# Mutating a minibinder against an aminoglycoside phosphotransferase domain-containing protein

The starting design was a 74-residue minibinder aimed at an aminoglycoside phosphotransferase domain-containing protein from Agaricomycetes.

Target sequence: MTPHQLSIIAEQLRQILAEMGQLRPKTLGSVTGGPYQNSFFPAHVLPAHAFSSYSEFVDLYRSMLLHVCTESYTEALLSHLPRNAPIRFAHADLLPRNIIVDGTKITGIIDWATAGFWPGYWEYCLMHNRDSSSPGWDQVLGLVFPGDRRQAEIDAVNHLVTIHFRDR

Starting binder sequence: SADIRLLMVDFERKSIVISIDGDVYEIRKDGTVFKIPSEEDIRDRRDRREVTLSPELRREVDEFLNLQHILSRL

Structure prediction before any mutation:
Amino acid sequence: MTPHQLSIIAEQLRQILAEMGQLRPKTLGSVTGGPYQNSFFPAHVLPAHAFSSYSEFVDLYRSMLLHVCTESYTEALLSHLPRNAPIRFAHADLLPRNIIVDGTKITGIIDWATAGFWPGYWEYCLMHNRDSSSPGWDQVLGLVFPGDRRQAEIDAVNHLVTIHFRDR
Amino acid sequence: SADIRLLMVDFERKSIVISIDGDVYEIRKDGTVFKIPSEEDIRDRRDRREVTLSPELRREVDEFLNLQHILSRL
Repeated sequence: MTPHQLSIIAEQLRQILAEMGQLRPKTLGSVTGGPYQNSFFPAHVLPAHAFSSYSEFVDLYRSMLLHVCTESYTEALLSHLPRNAPIRFAHADLLPRNIIVDGTKITGIIDWATAGFWPGYWEYCLMHNRDSSSPGWDQVLGLVFPGDRRQAEIDAVNHLVTIHFRDR
Repeated sequence: SADIRLLMVDFERKSIVISIDGDVYEIRKDGTVFKIPSEEDIRDRRDRREVTLSPELRREVDEFLNLQHILSRL
């Protein structure tokens, strides 16, 4: 796929993300306003209610990290996250395999199993997953998110998700 | 309440595909609902058919569709 074709896809993806970003949820959790109910969380740590504050979300991940990490490493990793974040609608698995394309037209997005109301940086960080990196995808991401990568945040979020899946 | 999951957003057809307690439906932009046949239904030559959801289930789906409204503006 040529750089020009990738730019056409990137503009469409930017518009999709802009539309998703118009929603202003009041809680962190499922799209219906309840607790997270997707398979993203192990059953034994699945919250029983939606979170009304970002600090509750960070406390959940602190407790998961402390299960497998030292306290000092846990706090170092969490220190790379923003101290506060708005709540936004996120697909949370918005990677090339889940974006359906015909020529240069995005025709659909699939696999919404982890979609929900997440911190505003969540979608950005997960889209930069190292395992889904490719020259074409990296070009799309650079066009959708111009400027320097927030690499420490990207690494912190993807590390948290990796621990999350291992503890399932 | 029902177990509603978003499976696909179809920007070409301006519809979404959801599951409701394991059965798969397409919600078109005009609000009409079609039941999508399972693989077993396809073997029995069953096609996609329009259905009417119960009022309770429709309310749950309509709440869910607030997200689709935003996405369908693309």

All structures here were computed, and every change in binding reflects a model's prediction of the interface rather than a measurement.

The binder's first strand ran alongside a target strand, with backbone hydrogen bonds from binder L7, V9 and the following loop residue F11 to target D111, I109 and T107, respectively. Binder L6 and V9 packed against target W112, M8 against target I110, and F11 among target I16 and I106 to I109. Binder helix residues F64 and L67 rested on target V31, and the tail reached a target helix, where binder R73 formed a salt bridge with target E19.

## M8->V/L71->I

In silico, the M8->V/L71->I variant's affinity was on par with the running best, so the starting design stayed. Binder V8 packed on target I110 as methionine had, while I71 in the tail lost leucine's contact with target W112. Both mutations preserved hydrophobic character, and the lost contact appeared to cost little in this combination.

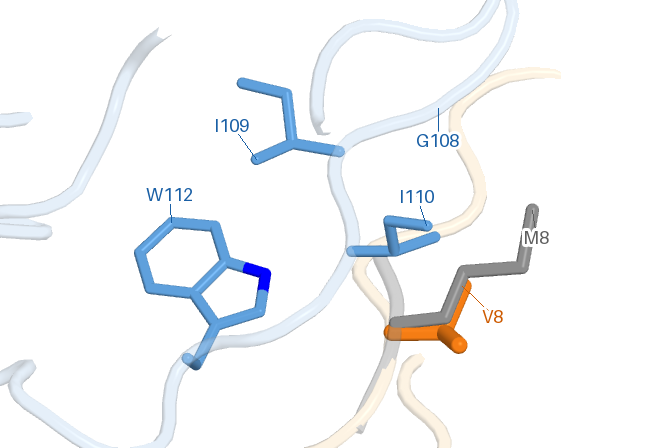
Binder M8->V is shown with the old side chain in gray, the new one in orange, and target G108, I109, I110 and W112 in blue. Dashes in these pictures mark polar contacts in a single prediction; the description keeps to bonds found in a majority of the models.

## Q68->T

The predicted effect of Q68->T was stronger binding, and it became the running best. Glutamine in the binder's helix had made no steady contact, whereas threonine packed on target V31 and F89. Its short, branched side chain carries a methyl group that plausibly suited this nonpolar patch. Neighboring binder L67 traded target F89 for T32.

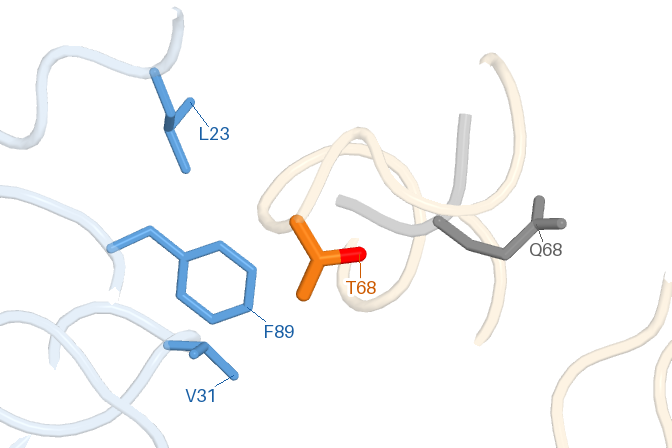
Q68->T is shown near target L23, V31 and F89, with the old binder laid onto the new pose.

## F11->N

After F11->N, the binder was expected to bind far more loosely, and the mutation was dropped. Phenylalanine had nestled between target I16 and the I106 to I109 stretch; with asparagine, the model could not place the binder reliably. A small polar amide was probably a poor substitute among those hydrophobic side chains.

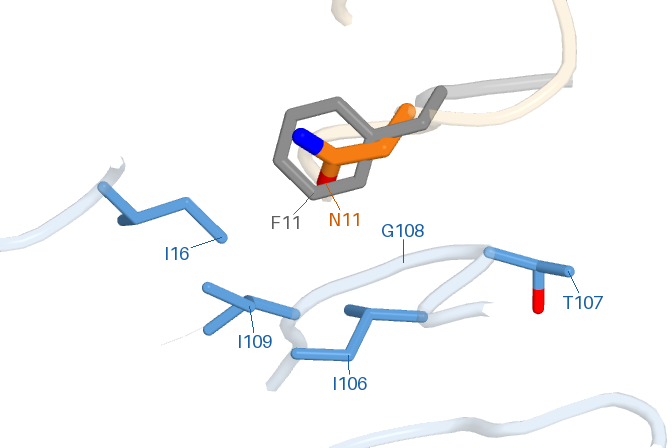
F11->N is shown with target I16, I106, T107, G108 and I109.

## E12->D/D23->E

The E12->D/D23->E variant's computed affinity improved over the running best, and both mutations were carried forward. Binder loop residue E12 had sat near the like charge of target D102. The shorter aspartate formed a salt bridge with target K105 instead and still packed on T107. Binder position 23, in the third strand, had no steady contact either way. The better charge pairing was the natural explanation, although it was not tested alone.

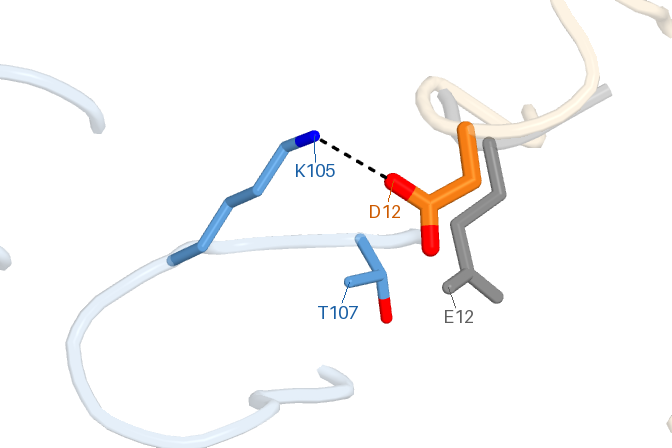
E12->D is shown beside target K105 and T107.

## F34->Y/L67->D

The modelled effect of F34->Y/L67->D was weaker binding, so neither mutation was kept. Binder position 34, in the fourth strand, stayed clear of the target. In the helix, L67 had packed on target T32, but aspartate only grazed V31 and T32. Binder T68 also lost target F89, and R73 stopped packing on target E19. A charge beside the nonpolar patch may have unsettled the helix and tail, though a contribution from Y34 could not be excluded.

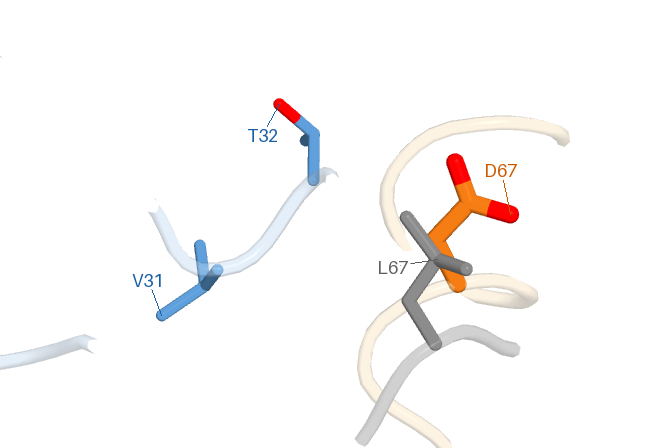
L67->D is shown near target V31 and T32.

## L6->N

With L6->N, the binder was predicted to bind much less tightly, and the running best stood. Asparagine in the binder's first strand still lay against target W112, as leucine had. Touching was evidently not enough: an amide offers tryptophan less nonpolar surface and is costly to remove from water.

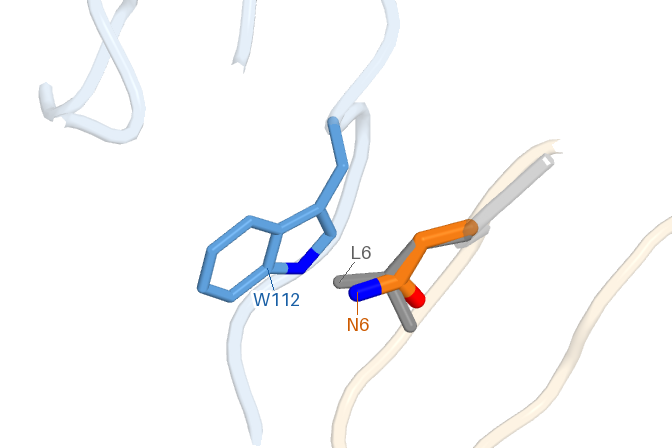
L6->N is shown against target W112.

## L7->F

In silico, the L7->F variant's affinity declined relative to the running best, and leucine was retained. Either binder residue made the backbone hydrogen bond to target D111, so the contacts did not explain the decline. The larger ring may have been awkward to accommodate beside the paired strands.

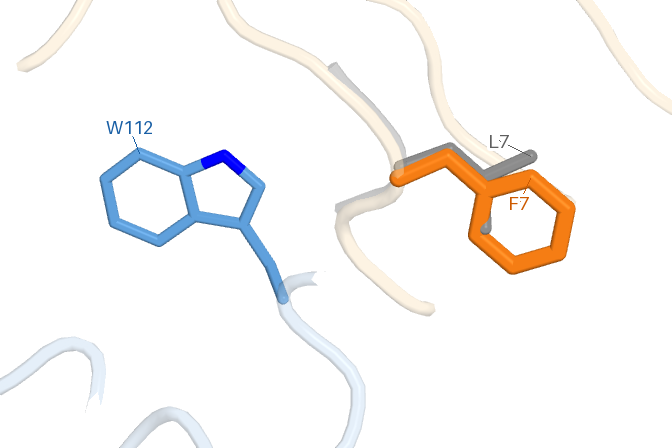
L7->F is shown near target W112.

## R5->D/L6->F/M8->V

The expected effect of R5->D/L6->F/M8->V was much weaker binding, and all three first-strand mutations were discarded. Binder D5 lost arginine's faint contact with target Q37, while F6 still packed on target W112 and V8 on target I110. Valine had been tolerated in an earlier pairing, which cast suspicion on the charge reversal or the bulkier ring, without distinguishing between them.

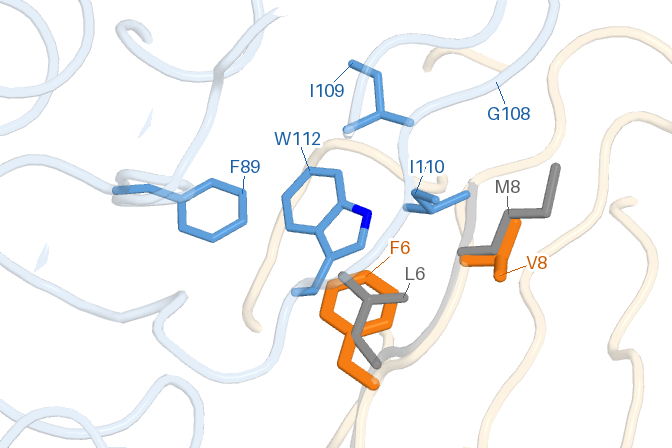
L6->F and M8->V are shown with target F89, G108, I109, I110 and W112.

## L6->I

After L6->I, the binder was modelled as binding more loosely, so leucine stayed. Binder I6 still met target W112, but binder L67 lost target T32. Isoleucine is about as hydrophobic as leucine and branches closer to the backbone, suggesting that shape mattered here as well as greasiness.

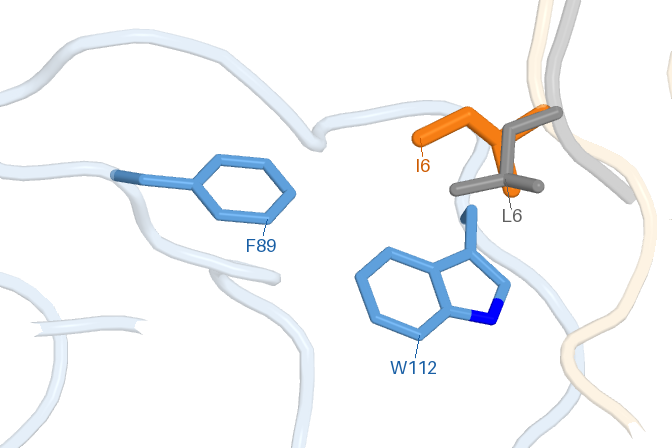
L6->I is shown with target F89 and W112.

## F11->I

The F11->I variant's predicted affinity was about level with the running best, which remained in place. Binder I11 lost target I106 but kept the rest of phenylalanine's packing and its backbone hydrogen bond to target T107. Binder D12 gained a backbone bond to T107 as well. Set beside the asparagine result, this suggested that the site needed hydrophobic bulk, aromatic or not.

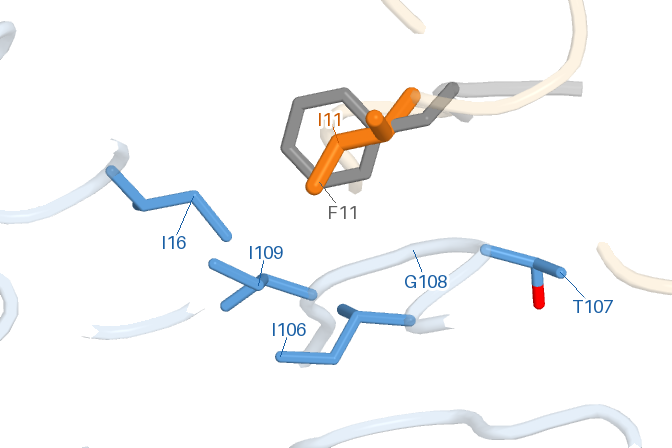
F11->I is shown with target I16, I106, T107, G108 and I109.

## L7->A/M8->T/R73->I

The computed effect of L7->A/M8->T/R73->I was stronger binding, making it the running best. Binder A7 kept its backbone hydrogen bond to target D111 and added one to W112. Binder T8 only brushed target I109, I110 and W112, where methionine had packed on I110. In the tail, I73 packed on target E19 as arginine had, while binder L67 lost target T32. Closer strand pairing or a more compact tail residue might have helped, but the mutations could not be credited separately.

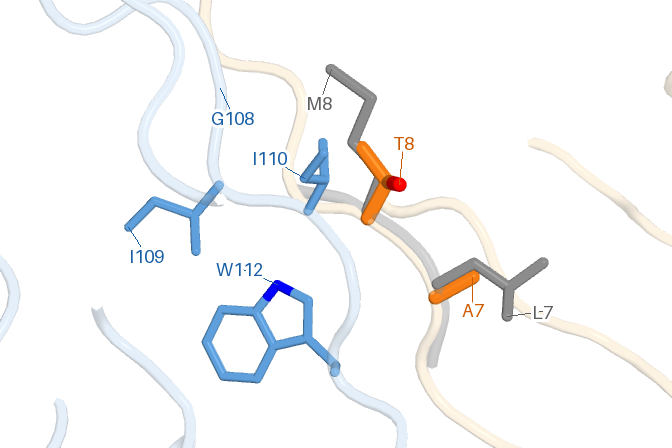
L7->A and M8->T are shown with target G108, I109, I110 and W112.

## V9->I

Following V9->I, the binder was expected to hold the target less tightly, and valine was kept. Binder I9 preserved the backbone hydrogen bond to target I109 and the packing on W112. In the tail, binder I70 lost target W112 while I73 gained target I16. The extra carbon may have crowded the space around the tryptophan and nudged the tail aside.

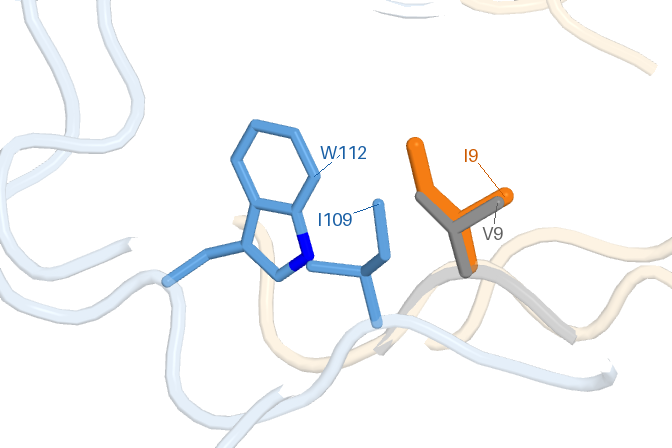
V9->I is shown beside target I109 and W112.

## T8->M/I73->R

In silico, the T8->M/I73->R variant's affinity fell far below the running best, and these reversions were not adopted. Binder M8 regained packing on target I110, and R73 hydrogen-bonded to target Q15 while packing on I16 and E19. However, binder A7 lost its backbone bond to target W112, and T68 lost target V31. Those losses may have outweighed the new contacts, but they hardly explained so large a drop, since earlier designs had carried both residues.

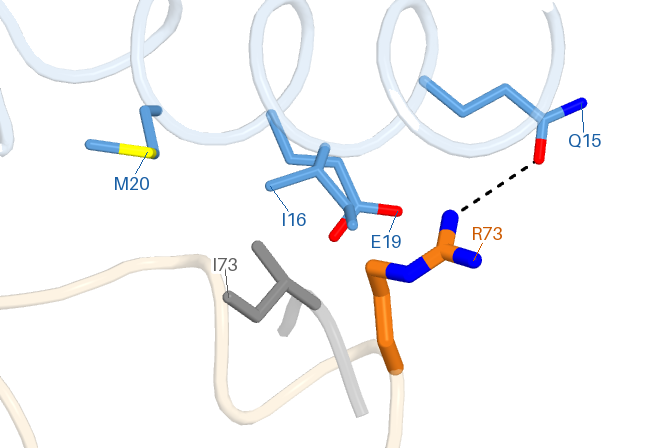
I73->R is shown with target Q15, I16, E19 and M20.

## L6->Y/T68->V/I73->T

The predicted effect of L6->Y/T68->V/I73->T was far weaker binding, and the variant was set aside. Binder L6 had packed on target W112, T68 on target V31 and F89, and I73 on target E19; afterward, no dependable pose emerged. Tyrosine was a plausible culprit given the sensitivity of position 6, but the other mutations could have contributed.

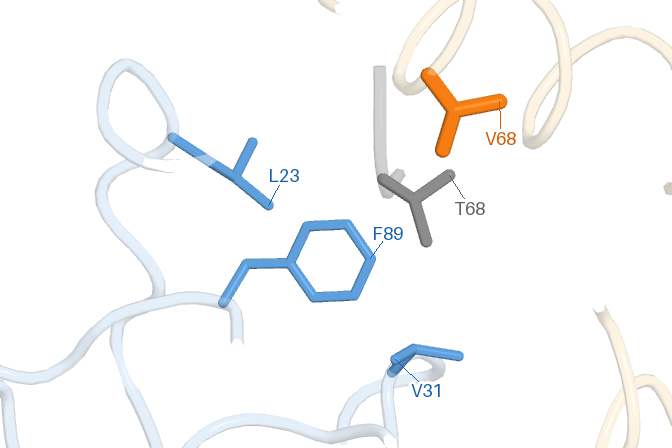
T68->V is shown near target L23, V31 and F89, with the variant laid onto the earlier design's pose.

## R5->Y/I73->F

After R5->Y/I73->F, the binder was predicted to bind far more loosely, leaving the running best unchanged. Binder Y5 packed on target Q37 as arginine had, and F73 reached beyond target E19 to M20 and F89. Binder T8 gained packing on target I110, and L67 on target T32. These added contacts did not account for the outcome, and either new ring could have been responsible.

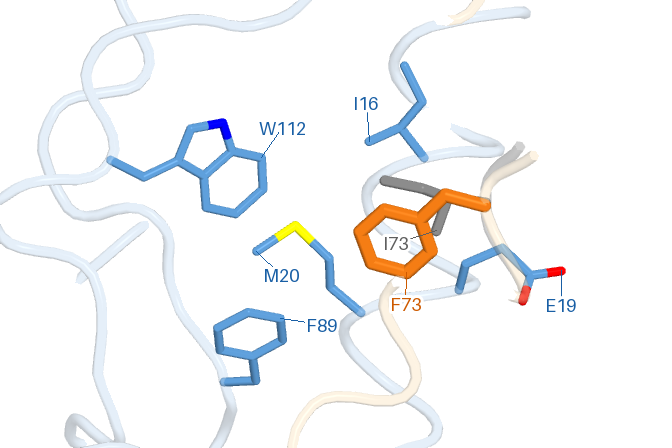
I73->F is shown with target I16, E19, M20, F89 and W112.

## T8->M/D47->L

The T8->M/D47->L variant's modelled affinity improved over the running best, and both mutations were kept. Binder M8 replaced threonine's glancing contacts with packing on target I110, although A7 again lost its backbone bond to target W112. Binder loop position 47 had no steady contact before or after, so any effect was presumably indirect. Because T8->M appeared in both this gain and an earlier large loss, I73->R became the likelier cause of that loss.

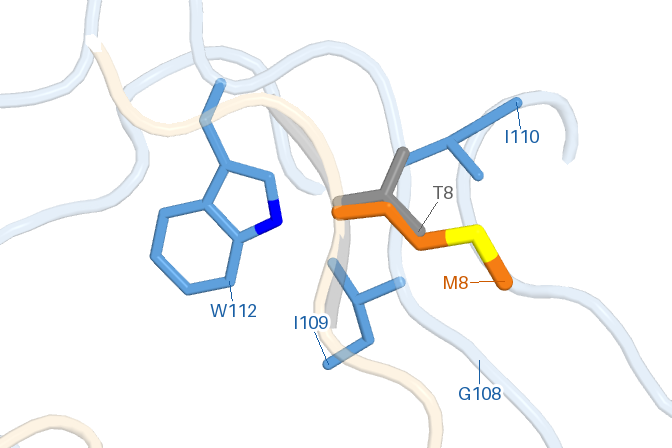
T8->M is shown with target G108, I109, I110 and W112.

## The best design and what the target wanted

The T8->M/D47->L variant was the overall best, with a confidently modelled interface and far stronger predicted binding than the start. Its net mutations were L7->A/E12->D/D23->E/D47->L/Q68->T/R73->I.

Final binder sequence: SADIRLAMVDFDRKSIVISIDGEVYEIRKDGTVFKIPSEEDIRDRRLRREVTLSPELRREVDEFLNLTHILSIL

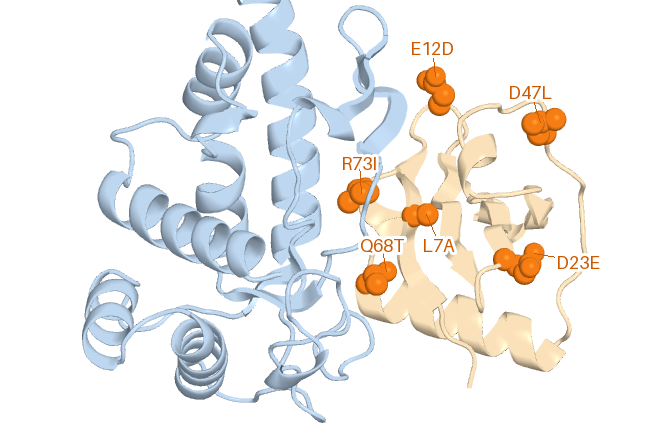
The final complex is shown with the target in pale blue, the binder in pale orange, and side chains that differ from the start as orange spheres.

The predictions favored a binder strand paired with target T107 to D111 and flanked by well-fitted hydrophobic side chains. Against target W112, they preferred leucine at binder position 6 and valine at 9. Position 11 needed hydrophobic bulk, phenylalanine or isoleucine, near target I16 and I109. The best design also had a small alanine at 7, methionine at 8 on target I110, and aspartate at 12 paired with target K105.

Beyond the strand, the predictions favored threonine at binder position 68 against target V31 and F89, with binder F64 and I70 packing nearby, and isoleucine at 73 against target E19. They argued against asparagine at 6 or 11, isoleucine at 6 or 9, and phenylalanine at 7. Less certainly, because those mutations came in combinations, they disfavored aromatic rings at 6, aspartate at 67, and arginine or phenylalanine at 73.